# Design review: a nanobody against a Methanoregula plasmid stabilization protein

The binder covers the N-terminal strand of a plasmid stabilization system protein from Methanoregula, a short loop and the neighboring helices. This surface mixes aromatic and aliphatic side chains with charged and polar ones. All structures and binding effects described here are predictions rather than measurements.

Target sequence: MKSALYFADEQTRQAFSLLASGRAEEQEIHRQLNLVFDTIAADPFCGIQVPKRLIPKVYLTKYGIDNLWKYNFHKSWRLVYSIAGNGTQLVTIIIEWLPHKEYERRFGY

Starting nanobody: QVQLVESGGGLVQPGGSLRLSCAASGSVSSLYKMGWYRQAPGEQRESVASMLSDGSTDYADSVKGRFTISRDNAKNTVALQMNSLKPEDTAVYYCHAKEFRGEAIDIYWGQGTQVTVSS

Co-folded model of the target and the binder:
């Protein structure tokens, strides 16, 4: 059986790969993201859906998505992703991962 | 392009041992992570053990000291040695692998093999 996650763009994919060769903190985030990716690939709805009115416009305009989800991991980090259908299955689109402070700044808490 | 086939499951008494094996075929040279997940009825699938391409390992706290993951790169196999088995280890165990494909991560799962720990 196979499932797939798509990075929203090449920059996001490269950012994930660079975590593996970073400092210890970055390597830990890489390890945790690997687990999170497996979890959301198995069940994309395990996160929390962001209400449409609260989605920052940058996600809608830059990525062309119509929904946004978040998944809490590693203390106070958030993975931000979207779910799309391709007719017969769901596809998960990885957008970014943010520490708590940056998430609050991005989402205007 | 990666196919995973598990073997080695079965029924065992508490305290016993089992060795699971998984053969990978296809384009295996691009796999950056291989490992094992398990799922008990009514529960979410959980990571048990994994190994990155550089040989580094990760284990669930509940299995540390009892389970050992190993890889044979020449045979493209990953194995899980399970010692001191407990009833709570009862689950379907899935072989798992990941590779990059452009802007995607392809995630592969085996069909699963049942492990039952019961007297």
């Amino acid at each position: 059986m196979k499932s797939a996650l798509y990075f929203a763009d090449e920059q996001t994919r490269q950012a994930f790969s660079l975590l593996a060769s970073g400092r210890a903190e970055e390597q830990e985030i890489h390890r945790q993201l690997n687990l999170v990716f497996d979890t959301i690939a198995a069940d994309p709805f395990c996160g929390i859906q962001v209400p449409k009115r609260l989605i920052p416009k940058v996600y809608l305009t830059k990525y062309g998505i119509d929904n946004l989800w978040k998944y809490n991991f590693h203390k106070s980090w958030r993975l931000v992703y979207s779910i799309a259908g391709n007719g017969t299955q769901l596809v998960t689109i990885i957008i970014e991962w943010l520490p708590h402070k940056e998430y609050e700044r991005r989402f205007g808490y | 392009q990666v196919q995973l086939v598990e073997s080695g499951g079965g029924l065992v008494q508490p305290g016993g041992s089992l060795r699971l094996s998984c053969a990978a075929s296809g384009s295996v040279s691009s796999l950056y992570k291989m490992g094992w997940y398990r799922q008990a009825p009514g529960e979410q699938r959980e990571s048990v053990a994994s190994m990155l391409s550089d040989g580094s390992t990760d284990y669930a706290d509940s299995v540390k000291g009892r389970f050992t993951i190993s890889r044979d790169n020449a045979k493209n196999t990953v194995a899980l040695q399970m010692n001191s088995l407990k009833p709570e280890d009862t689950a379907v165990y899935y072989c798992h692998a990941k590779e990059f494909r452009g802007e995607a991560i392809d995630i592969y799962w085996g069909q699963g093999t049942q492990v039952t720990v019961s007297s």

Numbering is sequential along each chain, not an antibody scheme. Initially, the binder's CDR3 pairs backbone to backbone with the target strand, while its Lys33, Tyr37, His96 and Lys98 gather around target Asp38. Each mutant is built on and compared with the working design, the best so far.

## 1. p.Gly102Trp

If we introduce p.Gly102Trp, the prediction is looser binding, and we keep the starting design. Gly102 in CDR3 only grazes target Arg13, and with tryptophan the complex cannot be placed confidently. The loop may need glycine's small size or backbone freedom.

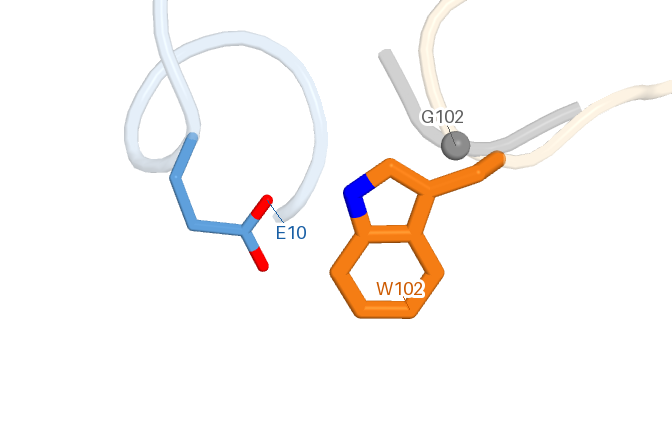
Mutation p.Gly102Trp near target Glu10, with the old side chain gray, the new one orange and target residues blue. Here and below, any dashes link polar atoms that lie close in one sampled model; the text follows the consensus of the predictions, so the two can differ.

## 2. p.His96Lys

The model output for p.His96Lys is greatly impaired binding, so histidine stays. This CDR3 residue rests against target Asp38 and hydrogen-bonds to it; the mutant has no reliable binding geometry. Although lysine complements the acid, it may crowd a site already holding binder Lys33 and Lys98.

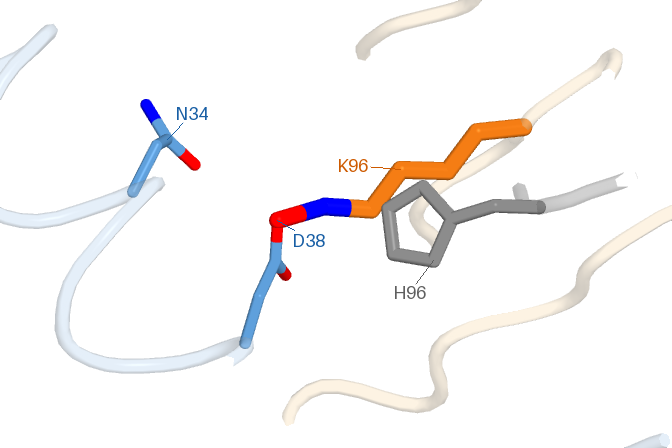
Mutation p.His96Lys with target Asn34 and Asp38.

## 3. p.Ile105Thr/p.Tyr108Asp

The predicted affinity conferred by p.Ile105Thr/p.Tyr108Asp trails far behind the working design's, and neither mutation is kept. In CDR3, Ile105 pairs with the backbone of target Leu5 and lies against Phe7 and Phe37, while Tyr108 leans on target Lys2. The mutant's placement is uncertain. Both mutations remove nonpolar surface, and either could be responsible.

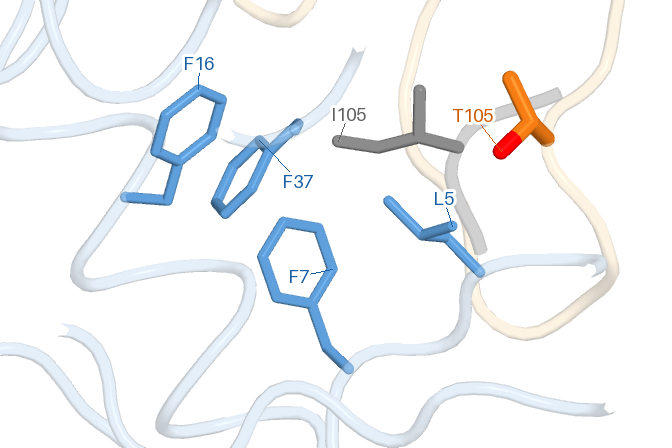
Mutation p.Ile105Thr with target Leu5, Phe7, Phe16 and Phe37.

## 4. p.Lys33Arg

With p.Lys33Arg, predicted binding improves greatly, and this becomes the working design. In CDR1, arginine retains lysine's salt bridge to target Asp38 and adds packing against Asn34. Binder Tyr32 and Leu52 also settle against target Phe16 and His30, respectively, though binder Trp109 loses its packing on target Met1. Since the charge is unchanged, closer packing is the likelier explanation.

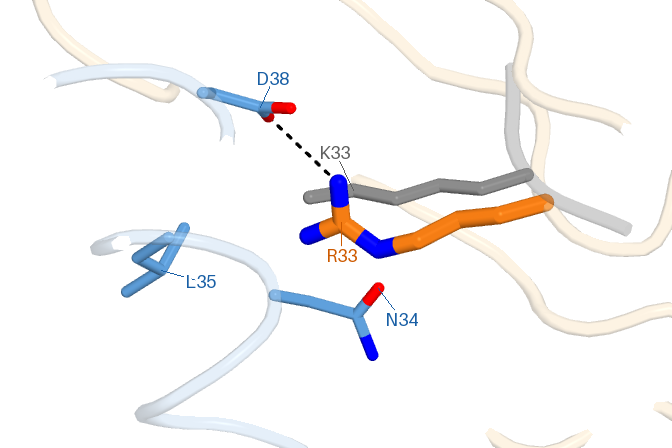
Mutation p.Lys33Arg with target Asn34, Leu35 and Asp38.

## 5. p.Asp106Gly

In the model, p.Asp106Gly renders the binder less potent at binding, so aspartate stays. Asp106 in CDR3 lies against target Lys2 and forms a salt bridge with it; glycine makes no lasting contact. The backbone hydrogen bond between binder Ile107 and target Ser3 also disappears, suggesting that a more flexible, untethered strand frays.

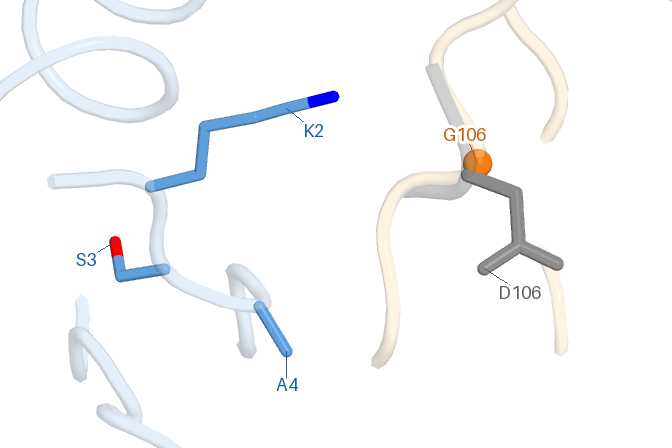
Mutation p.Asp106Gly with target Lys2, Ser3 and Ala4.

## 6. p.Tyr108Ser

The p.Tyr108Ser mutant is predicted to bind much worse and is dropped. Tyrosine rests against target Lys2, whereas serine merely brushes Met1. Serine is probably too short and polar to cover the lysine's hydrocarbon stem.

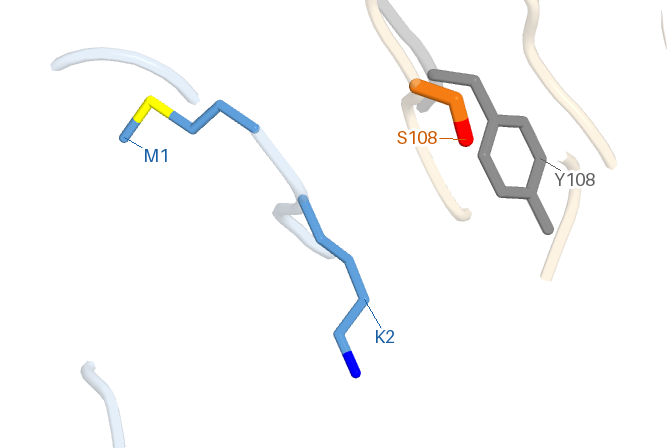
Mutation p.Tyr108Ser with target Met1 and Lys2.

## 7. p.Leu52Phe

If we introduce p.Leu52Phe, we expect much looser binding, and leucine remains. Leu52 in CDR2 sits against target His30, but the mutant yields no dependable arrangement of the complex. A rigid ring may fit this helix face poorly.

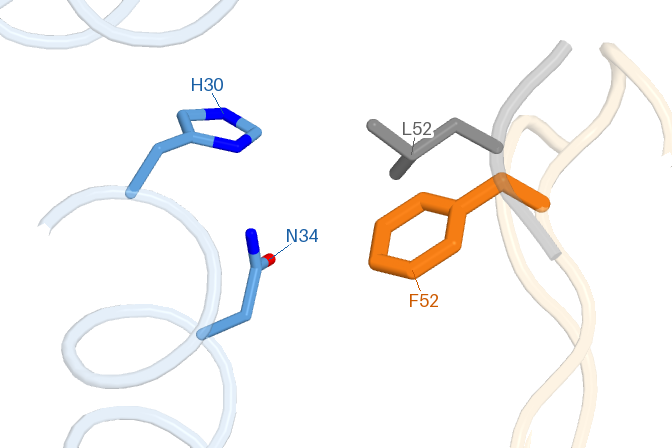
Mutation p.Leu52Phe with target His30 and Asn34.

## 8. p.Leu52Tyr

For p.Leu52Tyr, the model gives impaired binding, so the working design stands. Tyrosine keeps leucine's contact with target His30 and adds packing and a hydrogen bond at Asn34. However, binder Tyr32 leaves target Phe16, and binder His96 loses its hydrogen bond to target Asp38. The hydroxyl may partly offset the cost of a ring, which would explain the milder loss than with phenylalanine.

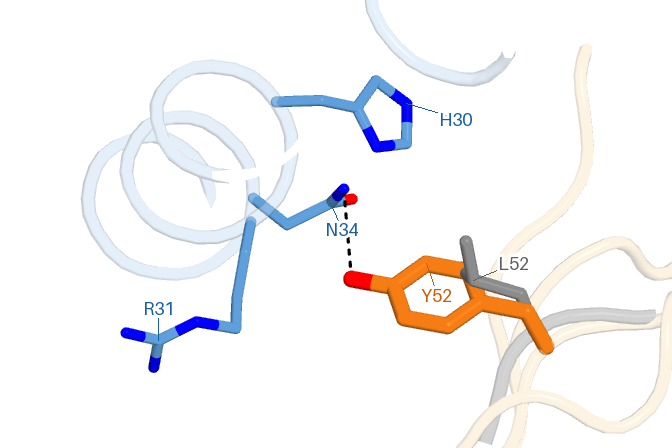
Mutation p.Leu52Tyr with target His30, Arg31 and Asn34.

## 9. p.Gly102Arg

The computed affinity conferred by p.Gly102Arg falls far below the working design's, and glycine stays. The faint contact with target Arg13 gives way to an uncertain complex. Two chemically different large residues now fare poorly here, which points to a constraint on space or loop shape.

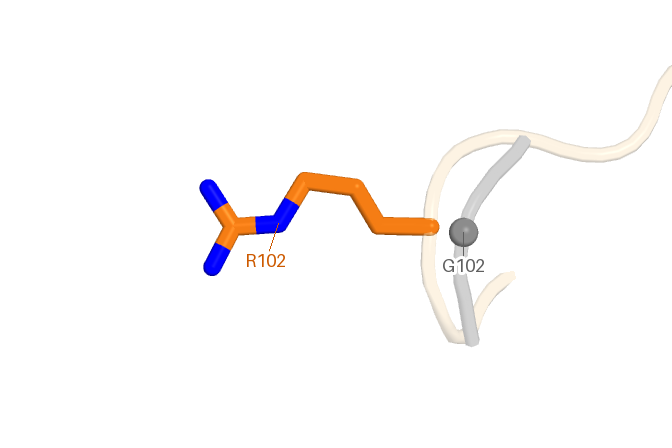
Mutation p.Gly102Arg, with no target residue close enough to be drawn.

## 10. p.Glu103Ile

With p.Glu103Ile, modelled binding improves greatly, giving a new working design. Glu103 in CDR3 lies against target Asp9 and Glu10, placing like charges together. Isoleucine preserves the backbone pairing with target Phe7 and the packing on Glu10, while giving up the Asp9 contact and a hydrogen bond to the Glu10 backbone. Relief of repulsion probably outweighs those losses.

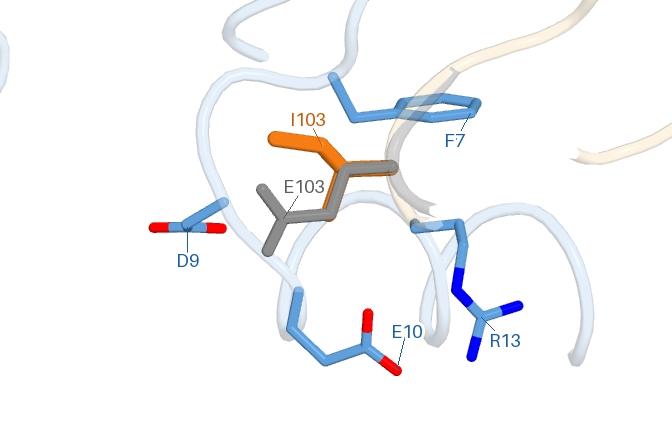
Mutation p.Glu103Ile with target Phe7, Asp9, Glu10 and Arg13.

## 11. p.Phe100Tyr

According to the prediction, p.Phe100Tyr makes the binder less potent at binding, and it is not kept. Phe100 in CDR3 rests on target Arg13 and Phe16. Tyrosine leaves Arg13, keeps Phe16, reaches Phe7 and Phe37, and both touches and hydrogen-bonds to Asn34. Meanwhile, binder Tyr32, Arg33 and Leu52 lose their packing on target Phe16, Asn34 and His30, respectively. The new contacts seem to displace more useful ones.

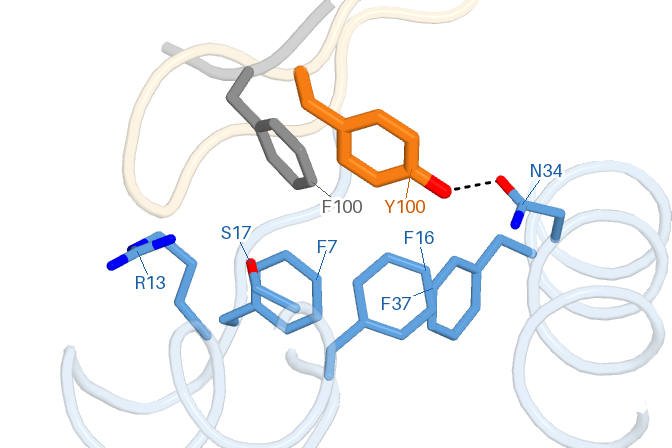
Mutation p.Phe100Tyr with target Phe7, Arg13, Phe16, Ser17, Asn34 and Phe37.

## 12. p.Tyr108Leu

The p.Tyr108Leu mutant is predicted to bind about as well, so tyrosine is retained. Leucine covers target Lys2 as tyrosine does. Given the serine result, this position appears to need nonpolar bulk, with the ring and hydroxyl optional.

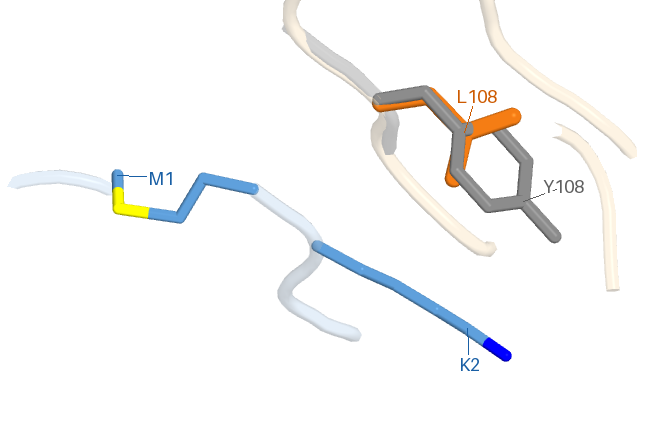
Mutation p.Tyr108Leu with target Met1 and Lys2.

## 13. p.Ser56Thr/p.Phe100Leu

If we introduce p.Ser56Thr/p.Phe100Leu, the model shows looser binding, and both are discarded. Position 56 in CDR2 has no stable target contact either way. Leu100 loses phenylalanine's packing on target Arg13 and Phe16, only skimming Phe7 and Ser17, and binder Ile103 leaves target Glu10. Losing the ring is a plausible cause, but the mutations are not tested separately.

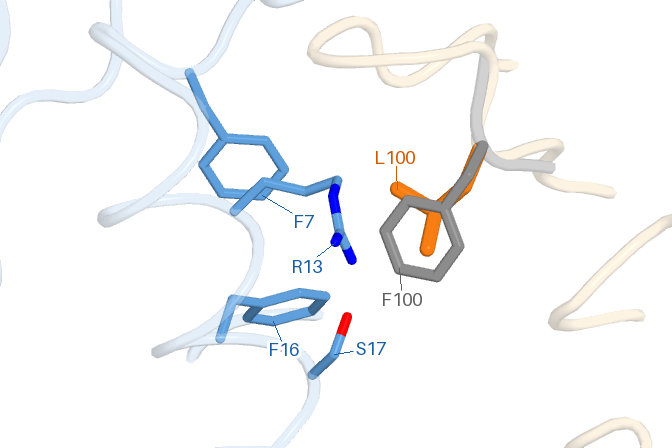
Mutation p.Phe100Leu with target Phe7, Arg13, Phe16 and Ser17.

## 14. p.Lys98Ala/p.Arg101Glu

The model output for p.Lys98Ala/p.Arg101Glu is essentially unaltered binding, and neither CDR3 mutation is adopted. Alanine forfeits Lys98's hydrogen bonds to target Asn34 and salt bridge to Asp38. Glu101 makes no steady contact but removes the positive charge Arg101 holds near target Lys2, and binder Arg33 gains a hydrogen bond to target Asn34. Gains and losses may cancel.

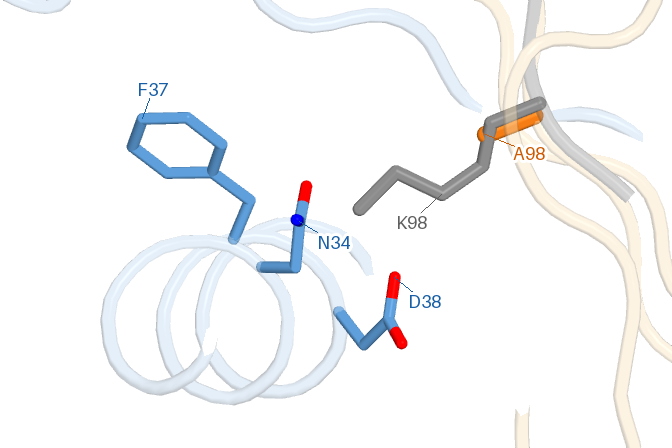
Mutation p.Lys98Ala with target Asn34, Phe37 and Asp38.

## 15. p.Tyr32Ser/p.Arg33Gly

The predicted affinity conferred by p.Tyr32Ser/p.Arg33Gly roughly equals that of the working design, which stays. These CDR1 positions lose their contacts with target Phe16, Asn34 and Asp38, including the salt bridge. Binder Tyr37, Leu52 and Asp58 find new packing on target Ala42, Arg31 and Leu35, respectively, while shedding other contacts. The binder may compensate by shifting, but the contacts do not fully explain the tolerance.

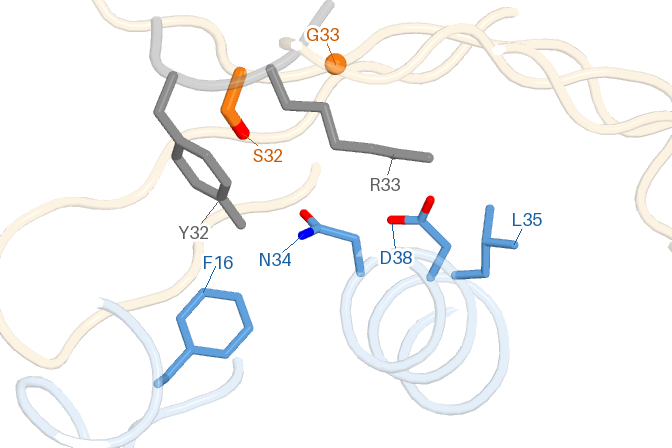
Mutations p.Tyr32Ser/p.Arg33Gly with target Phe16, Asn34, Leu35 and Asp38.

## 16. p.Leu31Phe/p.Arg33Ile

With p.Leu31Phe/p.Arg33Ile, computed binding improves, and both mutations enter the working design. Position 31 in CDR1 has no lasting target contact before or after. Ile33 gives up the salt bridge to target Asp38 but still lies against Asn34, where binder Lys98 adds packing. Charge at position 33 thus appears dispensable, although the gain cannot be assigned to either mutation alone.

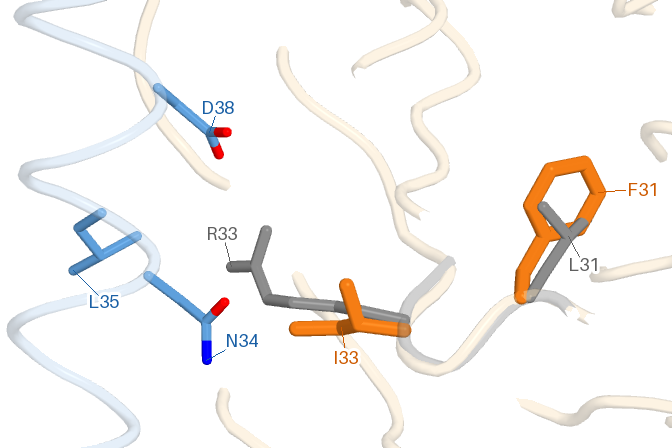
Mutations p.Leu31Phe/p.Arg33Ile with target Asn34, Leu35 and Asp38.

## 17. p.Ile105Trp

In the model, p.Ile105Trp leaves the binder far less potent at binding, so isoleucine stays. Tryptophan keeps the backbone bond to target Leu5 and the contacts with Phe7 and Phe37, adding packing on Leu5 and Phe16. Yet binder Tyr32 loses its hold on target Phe16 and Asn34, and binder Tyr37 no longer rests on target Asp38. The large ring probably overfills the hydrophobic patch and displaces its neighbors.

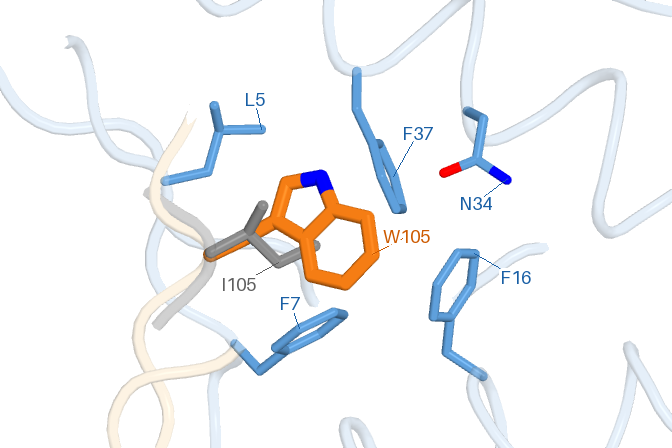
Mutation p.Ile105Trp with target Leu5, Phe7, Phe16, Asn34 and Phe37.

## What this target wants from a binder

The best design comes from mutant 16 and carries p.Leu31Phe/p.Lys33Ile/p.Glu103Ile relative to the start. Its interface is modelled confidently, and its predicted binding is far stronger than the starting nanobody's.

Final nanobody: QVQLVESGGGLVQPGGSLRLSCAASGSVSSFYIMGWYRQAPGEQRESVASMLSDGSTDYADSVKGRFTISRDNAKNTVALQMNSLKPEDTAVYYCHAKEFRGIAIDIYWGQGTQVTVSS

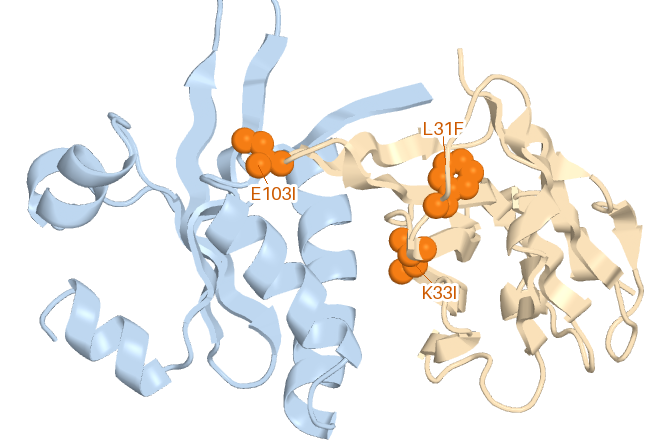
The final complex, with the target pale blue, the binder pale orange and side chains that differ from the start as orange spheres.

The predictions favor backbone pairing from binder positions 103, 105, 107 and 109 to target Phe7, Leu5, Ser3 and Met1. Along this strand, they favor uncharged isoleucine at 103 beside the target's acidic Asp9 and Glu10, and isoleucine at 105 against its Phe7 and Phe37. Target Lys2 is best met by aspartate at 106 and nonpolar bulk, tyrosine or leucine, at 108.

On the helices, the predictions favor binder Phe100 against target Arg13 and Phe16, binder Leu52 against target His30, and binder His96 at target Asp38. The best design packs Ile33 against target Asn34, and neither position 33 nor 98 appears to require a charge when changed with a partner mutation.

The predictions argue against replacing Gly102 with large residues, putting rings at 52, lysine at 96 or tryptophan at 105, and trimming 106 or 108. Added contacts at one position repeatedly come with lower predicted affinity when neighboring contacts are lost.